Reading the interface of a minibinder against an ABM domain-containing protein

A tryptophan on one of the target's helices is the most distinctive residue of this site, its broad indole ring lying among hydrophobic side chains with charged residues on either flank. The target is an ABM domain-containing protein, and the binder is a mostly helical miniprotein of 80 residues. All structures and binding effects here were computed rather than measured, and they may be mistaken.

Target sequence: MLGPRHRRARDGVAFAVVIEVDNSREDPEEGRRGLREELLPVLRGLPGFQSAQLMAAHERGLGFACVVFATREQAEELAGWFTVGAVIRPGVTVVRNEVIEVVASA

Starting binder sequence: MFYVEFLLLYLASIVSAEDLLAFIFLLKNDPEAFERMAELAGLEDEEERELFRSILENAEAHVERRIRRERRRRRRRRRR

Predicted starting complex, target first:
Amino acid sequence: MLGPRHRRARDGVAFAVVIEVDNSREDPEEGRRGLREELLPVLRGLPGFQSAQLMAAHERGLGFACVVFATREQAEELAGWFTVGAVIRPGVTVVRNEVIEVVASA
Amino acid sequence: MFYVEFLLLYLASIVSAEDLLAFIFLLKNDPEAFERMAELAGLEDEEERELFRSILENAEAHVERRIRRERRRRRRRRRR
Repeated sequence: MLGPRHRRARDGVAFAVVIEVDNSREDPEEGRRGLREELLPVLRGLPGFQSAQLMAAHERGLGFACVVFATREQAEELAGWFTVGAVIRPGVTVVRNEVIEVVASA
Repeated sequence: MFYVEFLLLYLASIVSAEDLLAFIFLLKNDPEAFERMAELAGLEDEEERELFRSILENAEAHVERRIRRERRRRRRRRRR
């Protein structure tokens, strides 16, 4: 039987919302604050939430998020809030949004 | 709260889709309710308010689709 480090709370697959934004006009410190203090707490409260990686390379105008949920429906619920082309705050525009299966994670 | 779309996302996790739609409708159609929320969110100018309005339009569409999906599922279960 698998050891504690390989235990899974679920037997099925998980689903990630993969979101890319153009943040080239966002102040980097305000962007990091918003992700840490505003977005992440909200994500933790969503049904089926498992994990989030919120990444930014402002010098390249790049923001990227991978948010994992237990079911495709839960992932699609989050994805529906971030349609491609939407401006989610001044200087931040959604460029890509996909719900995809998580095949493996560590 | 600076990101009003994140507040709506949070509310979606704790209230029914129908109640959330009613709240969005209130914000779209009652100027006093809109302004109270804009003040709570710290929106500073008309550009931010226009962004908030566009967020409300997108949220309304999203929640309406969710309600339609939930109604179809309930009808299918009753017919089994």

At the start, the binder's Leu8, Leu9, Ala12, Leu20, Ala59 and His62 surrounded the target's Trp81. Binder Phe6 lay against target Glu38, Leu39 and Phe82, while binder Tyr3 and Leu51 reached a target loop running from Val87 to Pro90. Arginines on the binder's fourth helix paired with target Glu73 and Glu77. Every change below was made to the binder, on the running best of that moment.

The first design carried L9M, and the predicted call was that binding stayed about the same. In the binder's first helix, Leu9 had touched the target's Val42, Leu46, Leu78 and Trp81. Methionine gave up Leu46 and reached Phe82 instead. One flexible hydrophobic side chain had apparently replaced another in an even trade, and the starting design remained the running best.

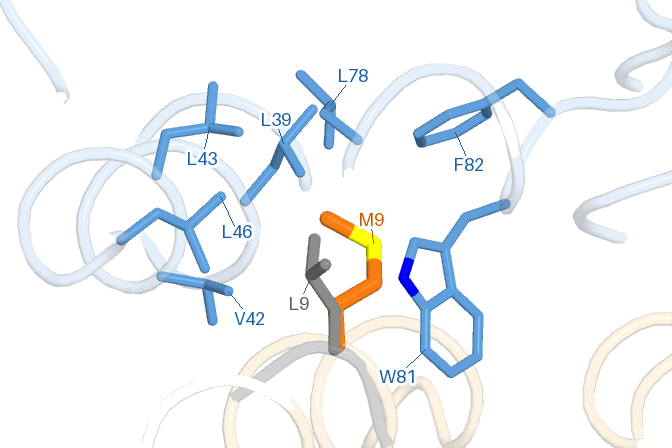
L9M beside target Val42, Leu46, Leu78, Trp81 and Phe82, with the old side chain in gray, the new one in orange and target residues in blue. Dashes in these pictures mark polar contacts in a single prediction; the text goes by what most predictions agree on, which may be fewer bonds.

Where E5R and L51D were made together, predicted affinity slipped. Binder Glu5 had rested on target Ile88, and binder Leu51, in the fourth helix, on target Val87, Arg89 and Pro90. The altered binder could not be placed reliably, so there were no new contacts to read. Aspartate may have suited that largely nonpolar loop surface poorly, or arginine may have been unwelcome near target Arg89. The two effects could not be separated, and neither change was kept.

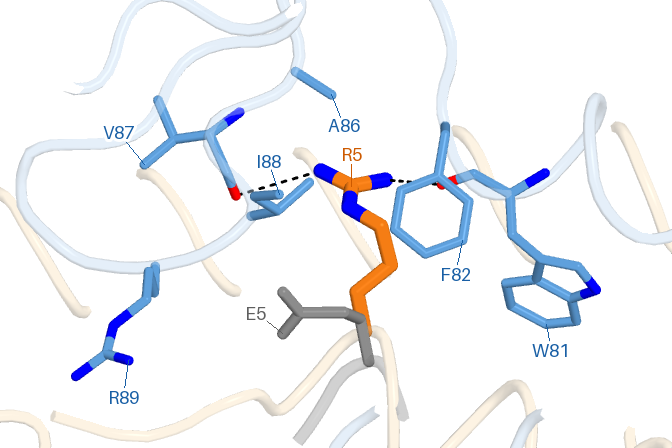
E5R near target Trp81, Phe82, Ile88 and Arg89.

The expectation for R66K was that it left binding essentially unchanged. Arg66, on the binder's fourth helix, had lain against target Glu77 and formed a salt bridge with it, and lysine did both as well. A long, positively charged side chain seemed to be enough here, whichever group carried the charge. The running best kept its arginine.

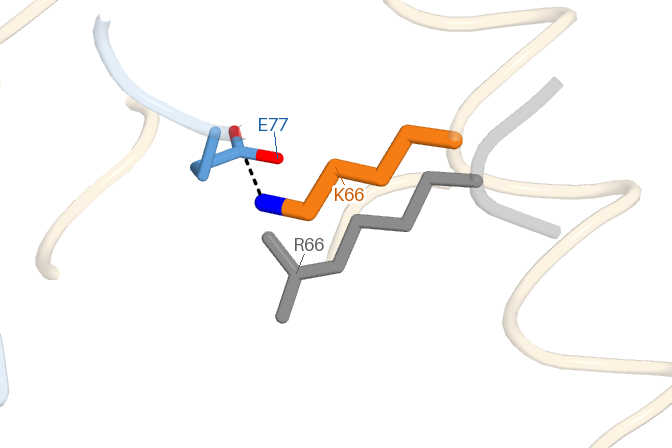
R66K next to target Glu77.

The binder with Y3I was a weaker predicted hit than the running best. Tyr3, in the binder's opening loop, had packed against target Gly34, Glu38 and Arg89, hydrogen bonding to Arg89 and, through its backbone, to Glu38. With isoleucine, the model found no dependable arrangement of the complex. A short, branched side chain probably could not cover the surface that a flat ring had covered, and the change was dropped.

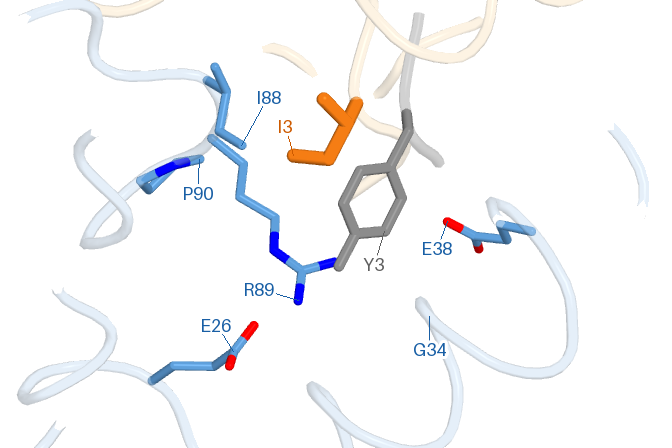
Y3I among target Glu26, Gly34, Glu38 and Arg89.

According to the structural model, Y3W together with L9V left binding about where it was. Binder Trp3 retained the packing on target Glu38 but lost tyrosine's other contacts, including its hydrogen bonds. The smaller Val9 still met target Val42, Leu46 and Trp81, though not Leu78, and binder Glu5 picked up target Phe82. Set beside the isoleucine result, this suggested that an aromatic ring at position 3 mattered more than any particular hydrogen bond, although the paired change made that uncertain. Neither change was carried forward.

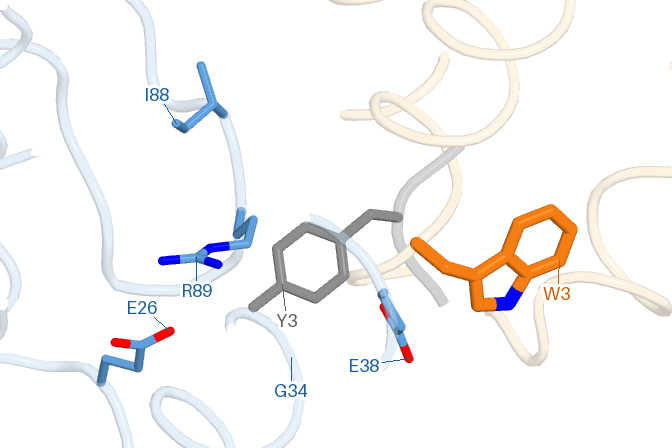
Y3W with target Glu26, Gly34, Glu38 and Arg89.

For L8E, the predicted call was reduced binding. Leu8, in the binder's first helix, had been one of the side chains lying against target Trp81, and the glutamate version yielded no trustworthy placement. A carboxylate pays a price for leaving water, and an indole face offers it little in return, which may explain the loss. Leucine stayed.

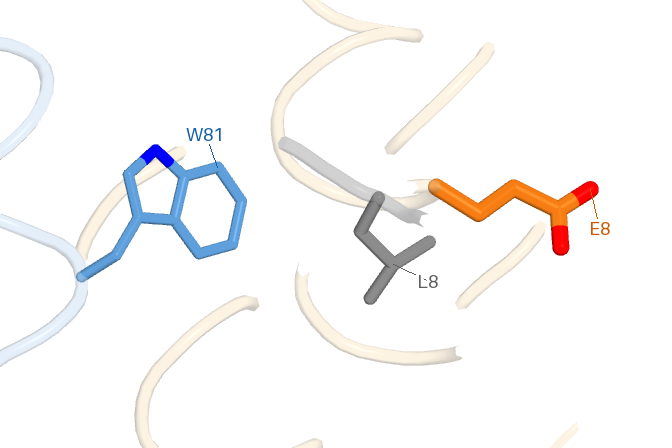
L8E beside target Trp81.

With E5I and Y10I in place, the binder's modelled affinity fell. Binder Glu5 had touched target Ile88 and binder Tyr10 had touched target Val42, but the new complex was too uncertain to show what either isoleucine did. Hydrophobic side chains facing hydrophobic partners would seem reasonable, so the contacts did not explain the result. Both changes were discarded, with no way to assign the loss to one of them.

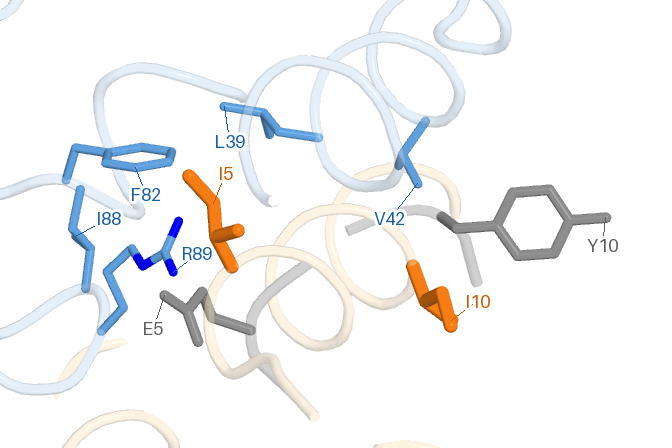
E5I and Y10I near target Leu39, Val42, Phe82 and Ile88.

The best estimate for S13T was that it made no real difference to binding. Ser13, in the binder's first helix, only grazed target Gly45 and Leu46, and threonine did the same. At this edge of the interface, an extra methyl group apparently found little to grip and little to collide with. The running best was unchanged.

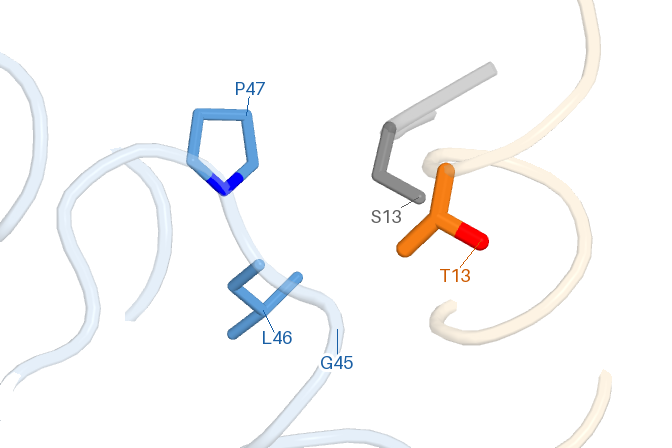
S13T near target Gly45, Leu46 and Pro47.

The binder carrying L9Y came out as a weaker hit than the running best in the prediction. Leu9 had fitted among target Val42, Leu46, Leu78 and Trp81, whereas with tyrosine the binder had no convincing position on the target. Methionine had been tolerated here, as had valine alongside another change. The pocket therefore seemed to accept several nonaromatic hydrophobic shapes, but not a large, rigid ring tipped with a hydroxyl. Tyrosine was not kept.

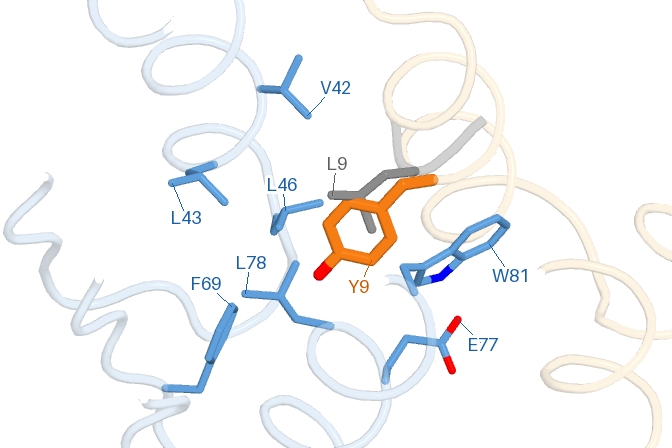
L9Y among target Val42, Leu43, Leu46, Leu78 and Trp81.

In the structural model, E5V combined with L9M increased binding to the target. Binder Val5 kept glutamate's contact with target Ile88 and added Trp81, while Met9 again traded Leu46 for Phe82. Since L9M alone had been neutral, the gain most likely came from valine, possibly with help from methionine. Removing a charge from this hydrophobic patch was a plausible reason. The similar isoleucine had fared worse at position 5, but it had been accompanied by Y10I. This design became the running best, with both changes.

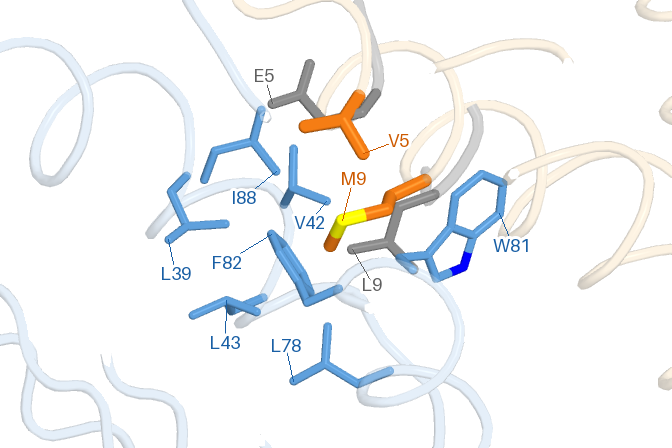
L9M and E5V with target Val42, Leu78, Trp81, Phe82 and Ile88.

Where L51V was added, predicted affinity climbed sharply. Valine touched the same target residues that leucine had, Val87, Arg89 and Pro90, so the visible differences lay elsewhere. Binder Met1 left target Pro90 and made a backbone hydrogen bond to Arg33, and binder Ile55 came against target Ile88. Meanwhile Val5 lost target Trp81 and Met9 lost target Leu78. The shorter side chain may have let the binder settle more comfortably against the loop, although these exchanges did not fully explain so large a gain. L51V joined the running best.

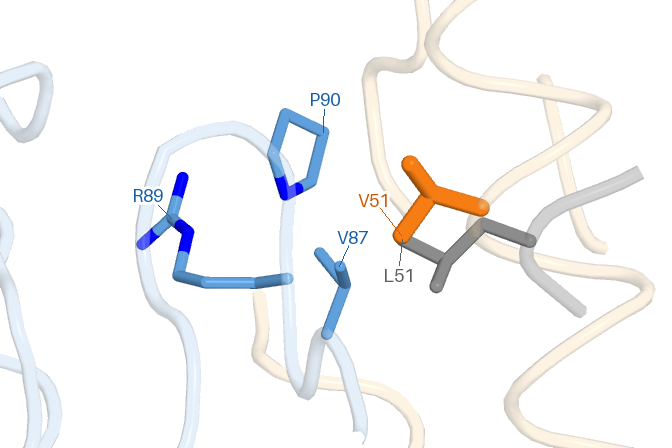
L51V against target Val87, Arg89 and Pro90.

F6L was expected to weaken binding greatly. Phe6, in the binder's first helix, had packed against target Glu38, Leu39 and Phe82. Leucine held on to Glu38 and Leu39 but met Val42 in place of Phe82. The binder's opening loop also lost hydrogen bonds, from Met1 to target Arg33 and from Tyr3 to target Glu26 and Glu38. The phenyl ring probably did two jobs, filling the space up to Phe82 and setting the position of the chain just before it. Phenylalanine was retained.

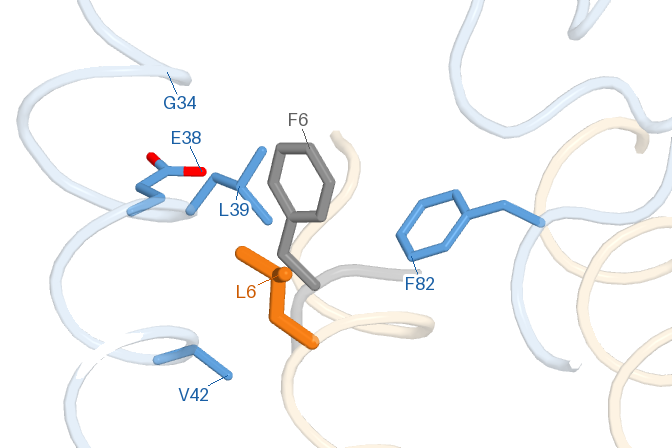
F6L among target Glu38, Leu39, Val42 and Phe82.

The binder with F2I was a stronger predicted hit than the running best. Position 2, in the opening loop, only brushed target Arg33 and Glu38 with either side chain. New contacts appeared elsewhere, between binder Met1 and target Arg89, binder Phe6 and target Gly34, and binder Glu47 and target Pro90. Any benefit was thus likely indirect, perhaps because a branched residue favored a better shape for the loop. F2I was carried forward.

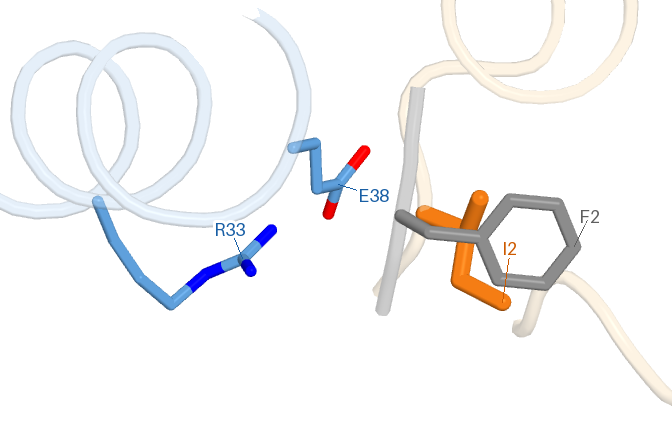
F2I near target Arg33 and Glu38.

According to the model, Y10F decreased binding to the target. Both rings, projecting from the binder's first helix, lay against target Val42, and only the hydroxyl had been removed. No hydrogen bond to the target had been seen for that group, so the contacts left the loss unexplained. The result did raise the possibility that losing Tyr10 had also hurt the earlier double isoleucine design. Tyrosine stayed.

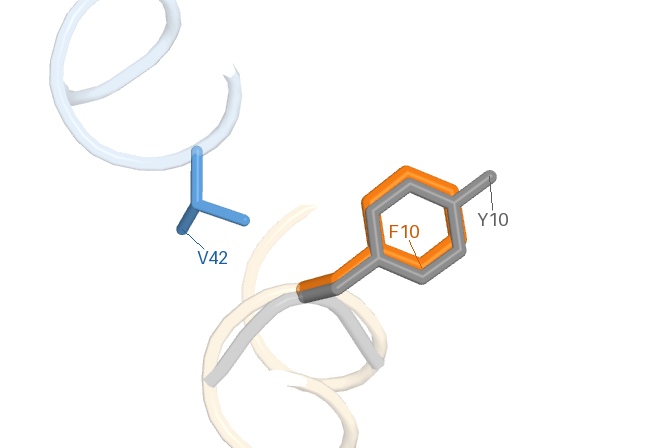
Y10F beside target Val42.

The predicted call on A61V was no appreciable effect on binding. Position 61 lay in the binder's fourth helix, next to the Trp81-facing His62, yet neither alanine nor valine made a lasting contact with the target. The added bulk presumably pointed away from the interface, and the change was not adopted.

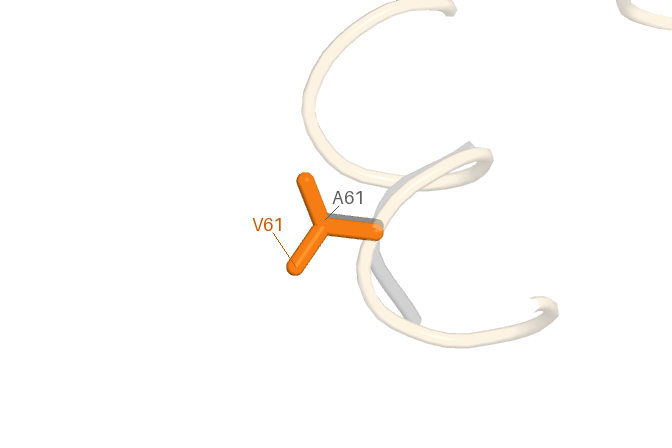
A61V, with no target residue close enough to be drawn.

Where M1G, I55T and R78P were made together, predicted affinity rose. Binder Gly1 kept the backbone hydrogen bond to target Arg33, which needed no side chain, but gave up methionine's packing on Arg89. In the fourth helix, Thr55 only skimmed target Val87, whereas Ile55 had rested on Ile88. Position 78, in the binder's tail, had no persistent target contact before or after. Binder Glu48 gained a salt bridge with target Arg89, perhaps because room had opened around that arginine. No single change could be credited, and all three were kept.

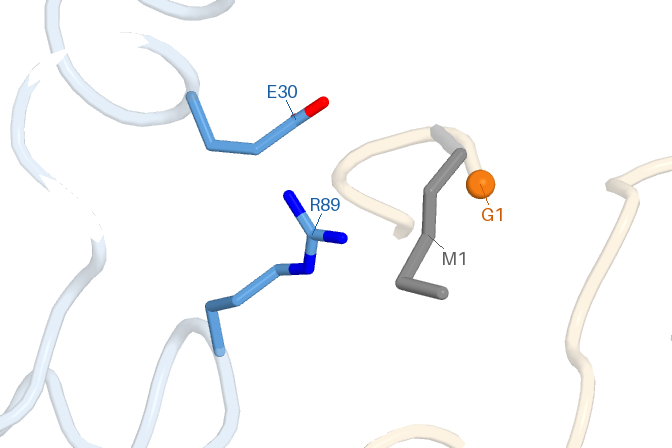
M1G near target Glu30 and Arg89.

That design was the overall best. It differed from the start by M1G, F2I, E5V, L9M, L51V, I55T and R78P, had a confidently modelled interface, and was predicted to bind far better.

Final binder sequence: GIYVVFLLMYLASIVSAEDLLAFIFLLKNDPEAFERMAELAGLEDEEEREVFRSTLENAEAHVERRIRRERRRRRRRPRR

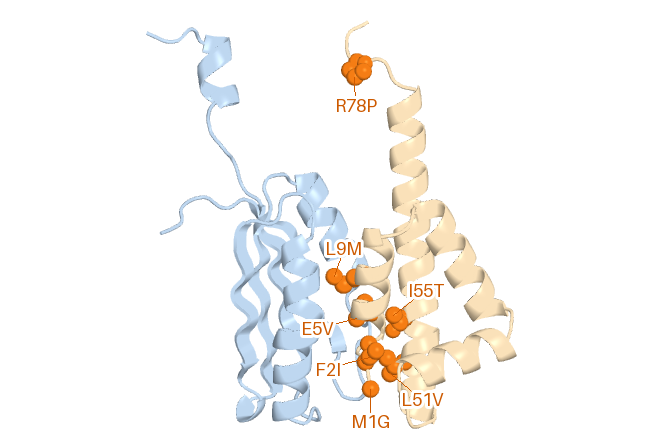
The whole final complex, with the target in pale blue, the binder in pale orange and the side chains that differ from the start as orange spheres.

Taken together, the predictions favored a hydrophobic first helix laid against the target's Leu39, Val42, Trp81 and Phe82. On the binder, that meant phenylalanine at position 6, leucine at 8, methionine or leucine at 9, tyrosine at 10 and probably valine at 5, with Ala12, Ala59 and His62 completing the cover of Trp81. Against the target's Val87 to Pro90 loop they favored a compact valine at 51, and the best design also had Glu48 paired with Arg89. The opening loop did best with an aromatic residue at 3 and isoleucine at 2. Positive side chains at 66, 69 and 73 met the target's Glu77 and Glu73, with lysine serving as well as arginine at 66, while positions 13 and 61 were indifferent to the small changes tried.

The predictions argued against leucine at 6 most strongly, and also against a negative charge at 8, tyrosine at 9, isoleucine at 3 and removal of the hydroxyl at 10. Arginine at 5 with aspartate at 51, and isoleucines at both 5 and 10, were disfavored as pairs.